Designing a nanobody against an ArpU family phage regulator

The target is an ArpU family phage packaging/lysis transcriptional regulator, or possibly one domain of it.

Target sequence: MGALFNFTSVDDKATAANVRTFFREDLSHLERLSGQSLRNALASPRLSENGNNGNHAFNGVENAAINSIDAKNELSIVAEVLNQCSESTRKLITDRYISDLTVWQAANAIGYGRTRYMELFNAACNEFAERYAARGHELRIFQ

Starting nanobody, numbered sequentially along the chain: DVQLQASGGGSVQAGGSLRLSCVASQNINFDIMSGWYRQVPGSQRERVALILLGIIIYAGSVEGRFTISRDNAKNSIYLQMNNLKPEDSAVYYCRARQGKSYWGQGTQVTVSS

Modelled complex:
């Protein structure tokens, strides 16, 4: 009756804003820590990426190297979540944050005006947030 | 609005320890992006310790001496500061981001020689 009852309603607009901030700021930080880009992570599926992961004990490296490995793993998770999203969600997010299209260019690429584009884009952000929550990082904002 | 309340500052001799606390007024997930910053008057606020998607990152000047932790059940994050030096003297601010970014009011840390 308690906490589960309190999470019945997602604030879609606030969630979409949080996802936009995630891709603008947190993704950039992950990329700097990992030395990789989301573009590269999408091109290298997780099962085939860096088959020699396990260097912590052998390298004797400090926390900076461990944080780089953790950031690389998290970036791979972001790529996996995007690949599990619908084709529409993947295209909308990658057009904006990997291909760096403007809102006008991205709306034109899918054949819609700005208002309809923003509706579809916010829905895409909400799908991403829902799937990313299953990987343990809650970007959804609840009412 | 979420309010953050920082506390635990004070005066200590060099080599001493302090533990800072930051309590949120509402339930907040500190693992997304939260941390501690500090500011000396006339300077920009600088990052001290950060939790980013569960990854803990320290400024080089405090690594090995400071430890950030969190207790989501108590809506709190902490900064354990050991082997304090006079250059650690500053106002310490906590930050948490969940949609918006929220800042605490700060707590003064003064380390004397």
């Amino acid at each position: 009756m308690g906490a589960l009852f309190n999470f019945t309603s997602v604030d879609d607009k606030a969630t979409a804003a949080n996802v936009r901030t995630f891709f603008r700021e947190d993704l950039s930080h992950l990329e700097r820590l990992s030395g990789q880009s989301l573009r590269n992570a999408l091109a290298s599926p997780r099962l085939s990426e860096n088959g020699n992961n396990g260097n912590h004990a052998f390298n004797g490296v400090e926390n900076a190297a461990i944080n780089s490995i953790d950031a690389k793993n998290e970036l791979s998770i972001v790529a996996e979540v995007l690949n599990q999203c619908s084709e529409s969600t993947r295209k909308l997010i990658t057009d904006r944050y990997i291909s760096d299209l403007t809102v006008w260019q991205a709306a034109n690429a899918i054949g819609y005006g700005r208002t309809r584009y923003m509706e579809l884009f916010n829905a895409a952000c909400n799908e991403f947030a829902e799937r990313y929550a299953a990987r343990g990082h809650e970007l959804r904002i609840f009412q | 609005d979420v309010q953050l309340q920082a506390s635990g500052g004070g005066s200590v001799q060099a080599g001493g320890s302090l533990r800072l606390s930051c309590v949120a007024s509402q339930n907040i997930n500190f693992d997304i992006m939260s941390g501690w910053y500090r500011q000396v008057p006339g300077s920009q606020r600088e990052r001290v310790a950060l939790i980013l998607l569960g990854i803990i990152i320290y400024a080089g000047s405090v690594e090995g001496r400071f430890t950030i932790s969190r207790d989501n059940a108590k809506n709190s994050i902490y900064l354990q500061m050991n082997n304090l030096k006079p250059e650690d003297s500053a106002v310490y601010y906590c930050r948490a981001r969940q949609g918006k970014s929220y800042w605490g009011q700060g707590t003064q840390v003064t380390v004397s020689s």

Every structure and every effect of a substitution described here comes from computer prediction, not from measurement.

Problem: What happens when the nanobody changes L to S at position 52 (CDR2) and R to Y at position 97 (CDR3)?

Solution: The candidate ranks lower, so the starting design remains the parent. Neither has a reliable modelled placement on the target, so contacts cannot explain the difference.

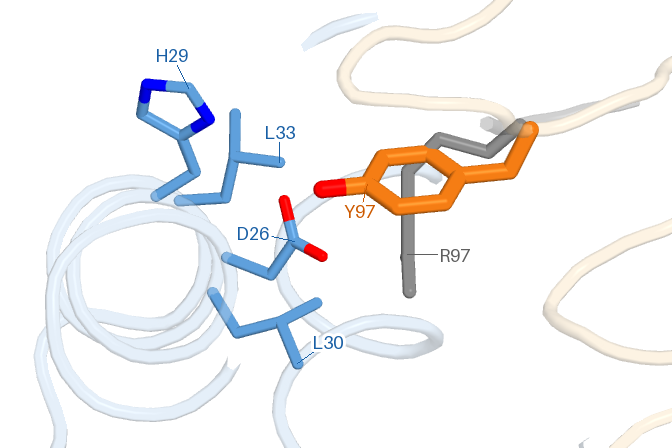
R to Y at position 97, with the old binder overlaid on the new pose near target D26, H29, L30 and L33; close-ups show old side chains in gray, new in orange and target residues in blue. These views use one predicted model apiece and draw its polar contacts as dashes; the text counts only contacts that most of the models share.

Problem: What about N to S at position 29 (CDR1) with G to Q at position 99 (CDR3)?

Solution: This candidate comes out far ahead in the prediction and becomes the parent. A defined pose emerges: Q99 rests against target A17 and N18 and makes a backbone hydrogen bond with target T21, while S29 only grazes target E138. The contacts point toward position 99, though neither substitution is tested alone.

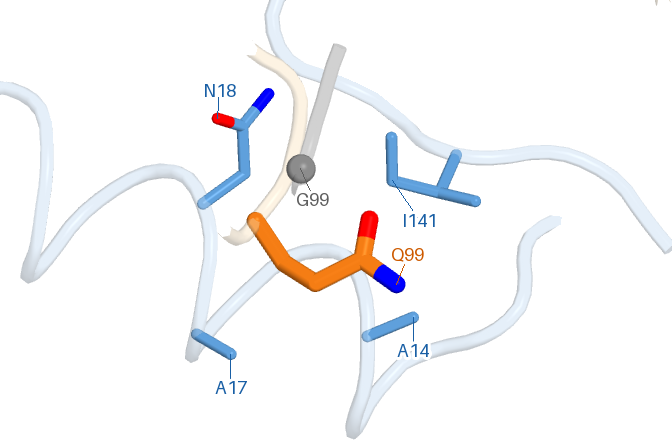
G to Q at position 99, beside target A14, A17, N18 and I141.

Problem: How does the parent respond to D to E at position 31 (CDR1) and L to V at position 50 (CDR2)?

Solution: Predicted affinity falls. Position 31 brushed target G136 and H137 and now reaches only H137, while the shorter V50 loses a faint contact with target H29. Nanobody E63 gains packing on target N63, but Q99 leaves target A17.

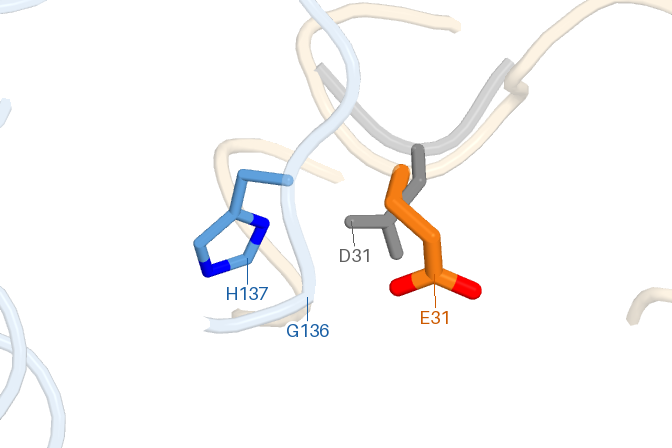
D to E at position 31, near target G136 and H137.

Problem: Suppose D to E at position 31 comes with L to R at position 53 (CDR2)?

Solution: The candidate ranks far lower, with no dependable pose. The parent's L53 nestles among target F22, L30, E74, Y132 and H137, a largely nonpolar pocket that probably suits a long, charged arginine poorly.

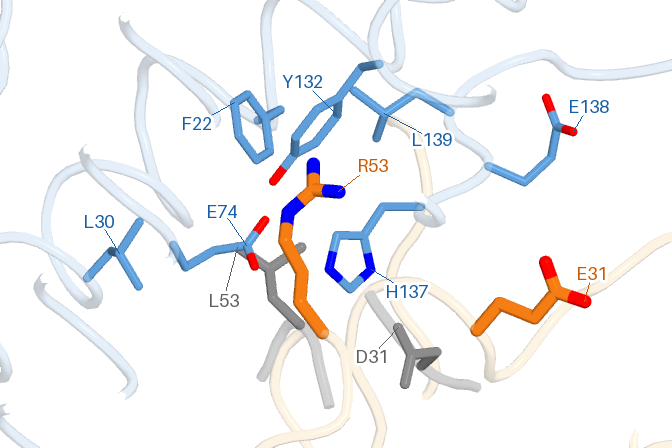
Substitutions at 31 and 53, overlaid on the parent's pose near target F22, L30, Y132 and H137.

Problem: What follows from I to S at position 32 (CDR1) and L to S at position 53?

Solution: Binding is far less likely, by the model, and the pose becomes uncertain. I32 lay against target H137 and L139, next to L53's pocket. Two small, polar serines presumably leave that surface uncovered.

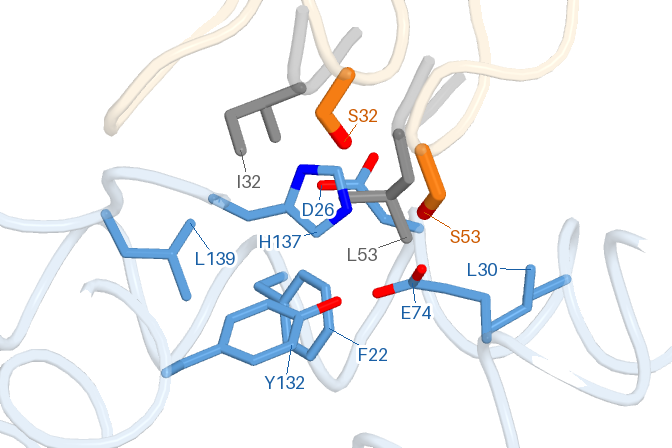
Serines at 32 and 53, overlaid on the parent's pose near target F22, L30, H137 and L139.

Problem: How do D to F at position 31 and L to P at position 52 fare?

Solution: They come out far behind in the prediction, without a settled pose. D31 lightly touched target G136 and H137, and L52 leaned on target D26 and H29. Proline may distort CDR2, or phenylalanine may crowd the target's loop.

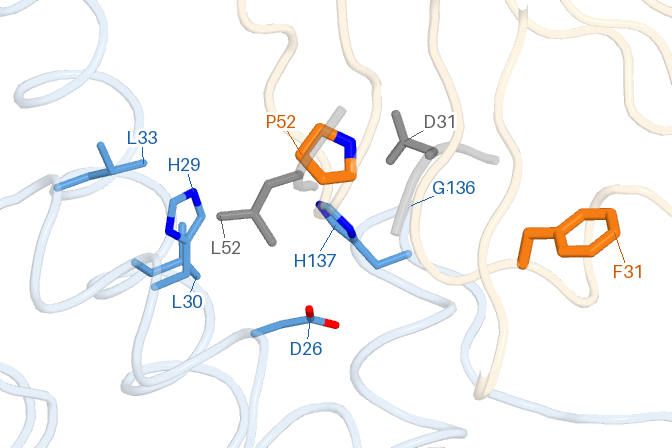
Substitutions at 31 and 52, with target D26, H29, G136 and H137.

Problem: What do L to K at position 50 and I to F at position 55 (CDR2) do?

Solution: The candidate is predicted to bind far more weakly and cannot be placed reliably. L50 only skimmed target H29, whereas I55 sat against target N67, D70 and A71, a helix face where a rigid ring may fit badly.

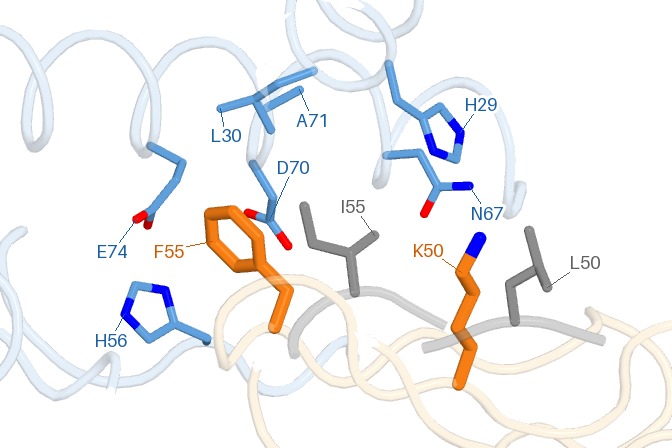
Substitutions at 50 and 55, with target H29, N67, D70 and A71.

Problem: What comes of I to F at position 57 (CDR2) and Q to V at position 99?

Solution: Predicted affinity rises sharply, and this candidate becomes the parent. I57 packed on target L33, while the broader F57 spans both L33 and N67. V99 keeps glutamine's contacts with target A17, N18 and T21, so the amide appears dispensable. Either substitution could drive the gain.

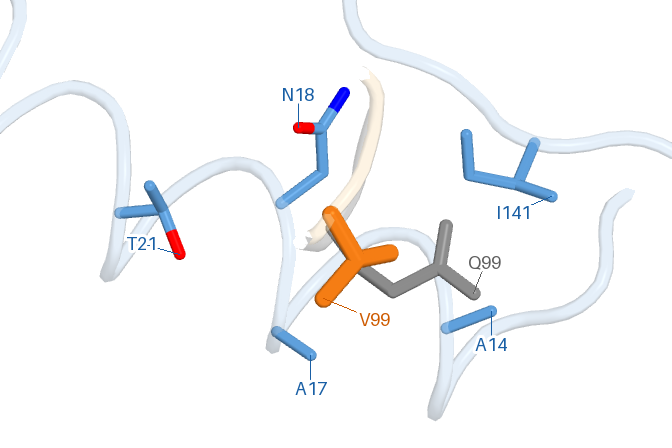
Q to V at position 99, beside target A17, N18 and T21.

Problem: Now what about S to R at position 29 and I to A at position 55?

Solution: The candidate ranks far below the new parent. R29 grazes target E138 just as serine did, forming no salt bridge. I55 covered target D70 and A71, but alanine hardly reaches D70, suggesting that it is too small. Nanobody D31 also loses the hydrogen bond it makes to target H137 in this parent.

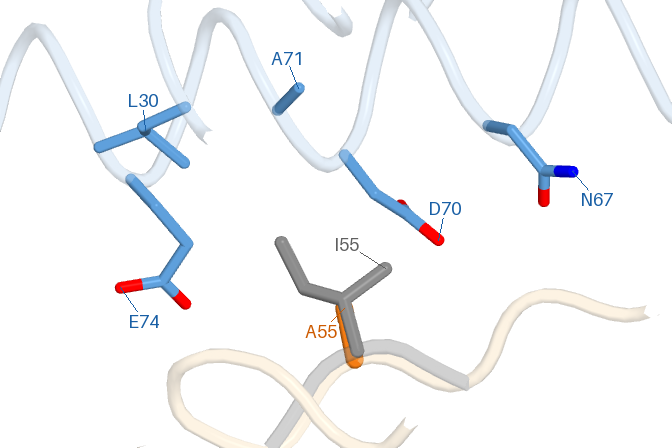
I to A at position 55, near target N67, D70 and A71.

Problem: What happens with D to P at position 31 and L to E at position 53?

Solution: Predicted affinity drops steeply, and the nanobody docks differently. P31 cannot supply aspartate's hydrogen bond to target H137. E53 leaves leucine's pocket to touch target T21 and form a salt bridge with target R24, consistent with a charge being costly to bury.

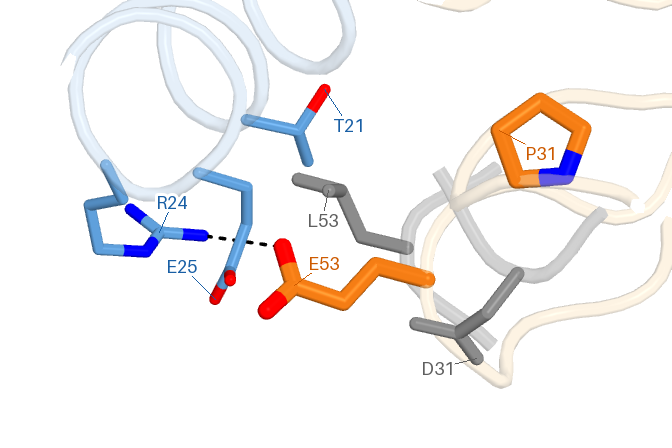
Substitutions at 31 and 53, with the old binder overlaid on the new pose near target T21, R24 and E25.

Problem: How about I to K at position 56 (CDR2) and R to H at position 97?

Solution: This pair is far less likely to bind, by the model, and has no clear pose. I56 merely brushed target N67. R97, however, hydrogen bonded to target N18, lay against T21 and formed a salt bridge with D26. Histidine, shorter and mostly neutral, probably cannot do all three.

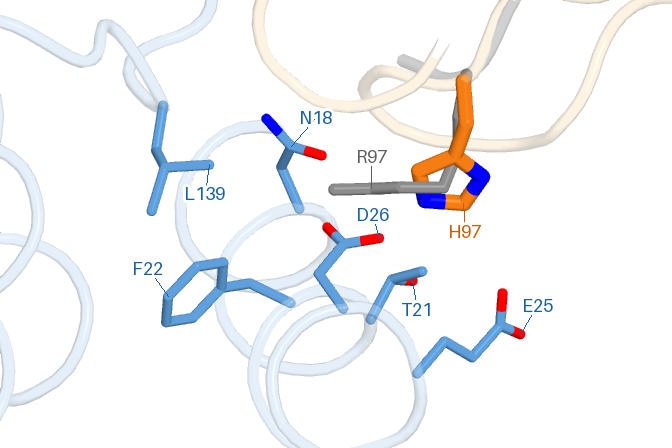
R to H at position 97, overlaid on the parent's pose near target N18, T21 and D26.

Problem: What is the effect of L to H at position 53 and F to M at position 57?

Solution: The candidate falls far behind in the prediction, its placement unresolved. Histidine brings polarity to the pocket around target F22 and L30, while flexible methionine replaces the ring covering target L33 and N67. Both could contribute.

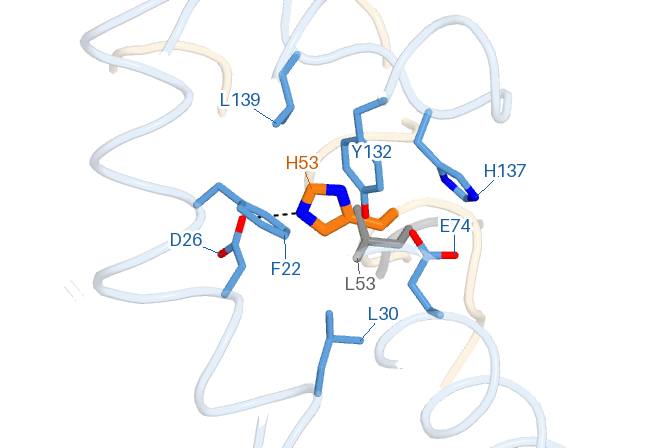
L to H at position 53, among target F22, L30, E74 and H137.

Problem: What if CDR3 changes V to G at position 99 and K to T at position 100?

Solution: It ranks far lower, and no trustworthy pose remains. K100 had no consistent target contact, so the likelier cause is glycine, which removes the side chain packed on target A17 and N18 and may loosen the loop.

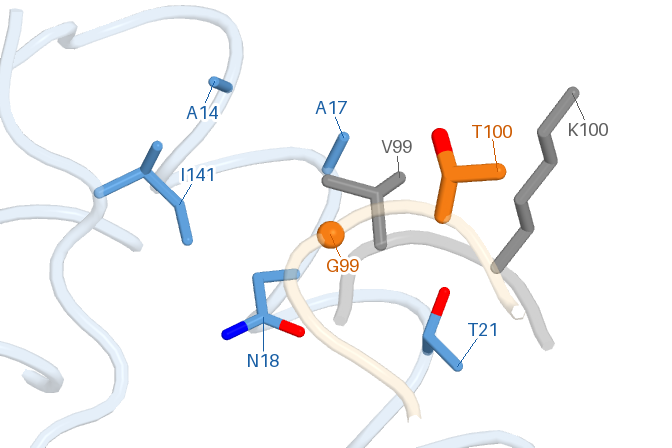
Substitutions at 99 and 100, near target A17, N18 and T21.

Problem: How do M to R at position 33 (CDR1) and G to N at position 54 (CDR2) compare with the parent?

Solution: They are predicted to bind much more weakly. M33 only grazed target D26, whereas R33 forms a salt bridge there and a hydrogen bond to target N18. G54 brushed target H137, while N54 hydrogen bonds to target E74. Nanobody S29 and D31 gain bonds to target E138's backbone, but D31 and I32 lose target H137, and L53 loses target F22. The new polar contacts seem unable to compensate.

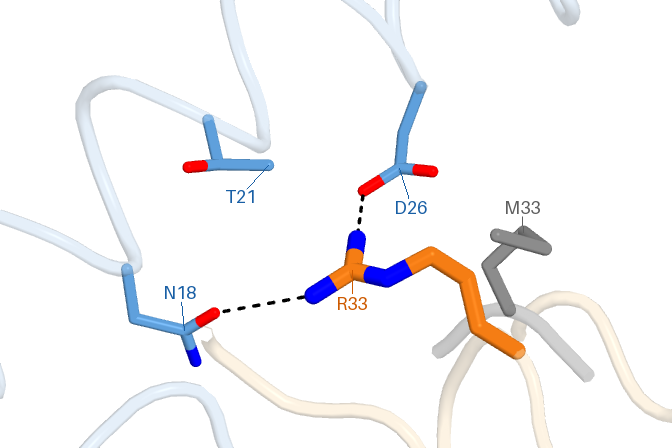
M to R at position 33, with target N18, T21 and D26.

Problem: And G to N at position 54 with F to H at position 57?

Solution: The candidate ranks far lower. N54 again hydrogen bonds to target E74, while H57 keeps target L33 but gives up N67. Nanobody D31 loses its bond to target H137, and V99 lifts off target A17 and N18. A side chain at 54 may shift the whole interface.

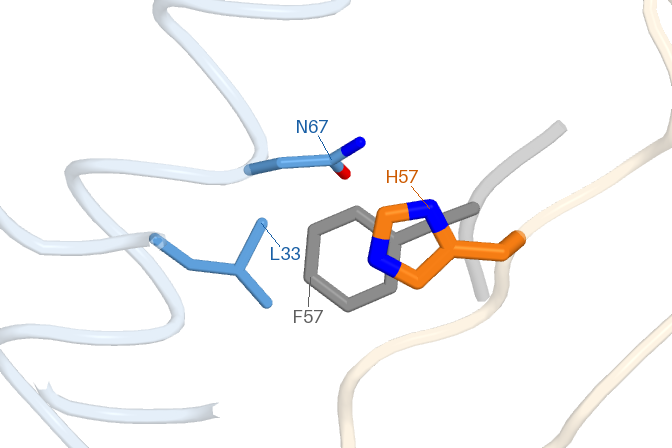
F to H at position 57, beside target L33 and N67.

Problem: What results from L to H at position 53 and V to I at position 99?

Solution: Predicted affinity falls a long way, in a different pose. H53 abandons the pocket to hydrogen bond with target A17 and T21, where V99 sat, and I99 moves to target D26, L30 and I66. This rearrangement says little about isoleucine in the original site.

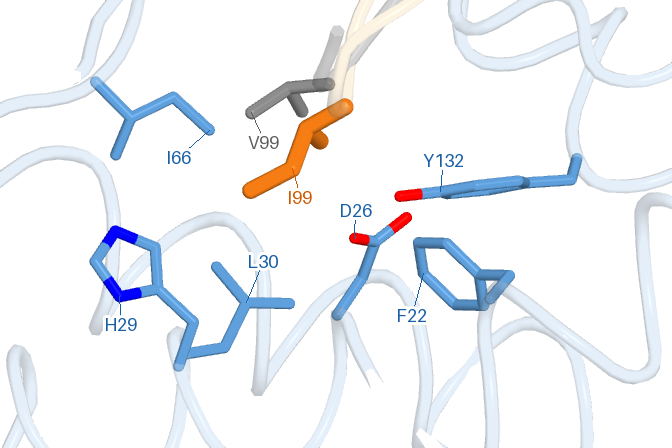
V to I at position 99, with the old binder overlaid on the new pose near target D26, L30 and I66.

Problem: What about I to L at position 32 and L to V at position 53?

Solution: The candidate comes out far behind in the prediction, with no firm pose. Both side chains stay hydrophobic, so shape probably matters: valine may not reach target F22 and L30, and leucine may sit differently against target H137 and L139.

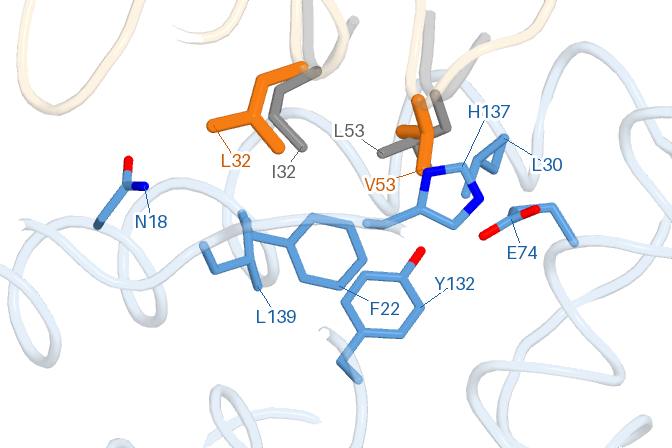
Substitutions at 32 and 53, with target F22, L30, H137 and L139.

Problem: What do I to P at position 56 and V to G at position 99 bring?

Solution: Binding is far less likely, by the model. P56 skims target N67 as isoleucine did. G99 makes a backbone hydrogen bond to target N18 but lacks valine's packing and its bond to target T21. Nanobody R47 also approaches target R32, a potentially repulsive pairing.

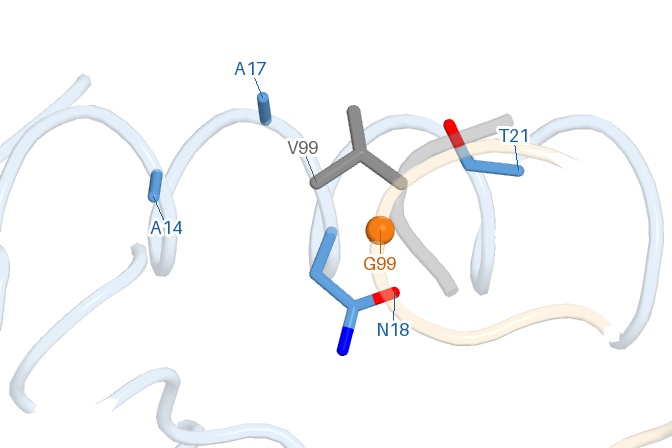
V to G at position 99, near target A17, N18 and T21.

The best design overall carries S29, F57 and V99. It ranks far above the start, with a moderately confident predicted interface.

Final sequence: DVQLQASGGGSVQAGGSLRLSCVASQNISFDIMSGWYRQVPGSQRERVALILLGIIFYAGSVEGRFTISRDNAKNSIYLQMNNLKPEDSAVYYCRARQVKSYWGQGTQVTVSS

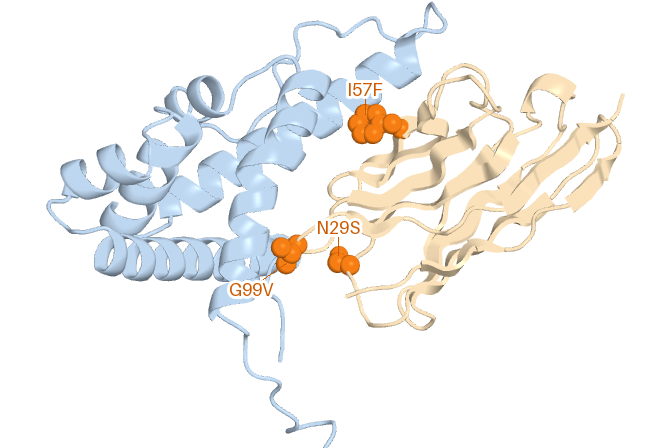
The final complex, with the target in pale blue, the nanobody in pale orange and side chains that differ from the start as orange spheres.

The predictions favor a hydrophobic CDR2: leucine at 53 in the pocket of target F22, L30, E74 and H137, leucine at 52 against D26 and H29, isoleucine at 55 against D70 and A71, and phenylalanine at 57 across L33 and N67. In CDR1, they favor D31 hydrogen bonding to target H137 and I32 covering H137 and L139. In CDR3, they favor R97 paired with target D26 and a compact valine at 99 against target A17 and N18, with nanobody Q98 resting on target I141.

They disfavor charged, polar or smaller residues at 53, alanine or phenylalanine at 55, asparagine at 54, glycine at 99, and new polar bonds that come at the cost of existing packing. Because every substitution comes in a pair, these preferences for individual positions remain inferences.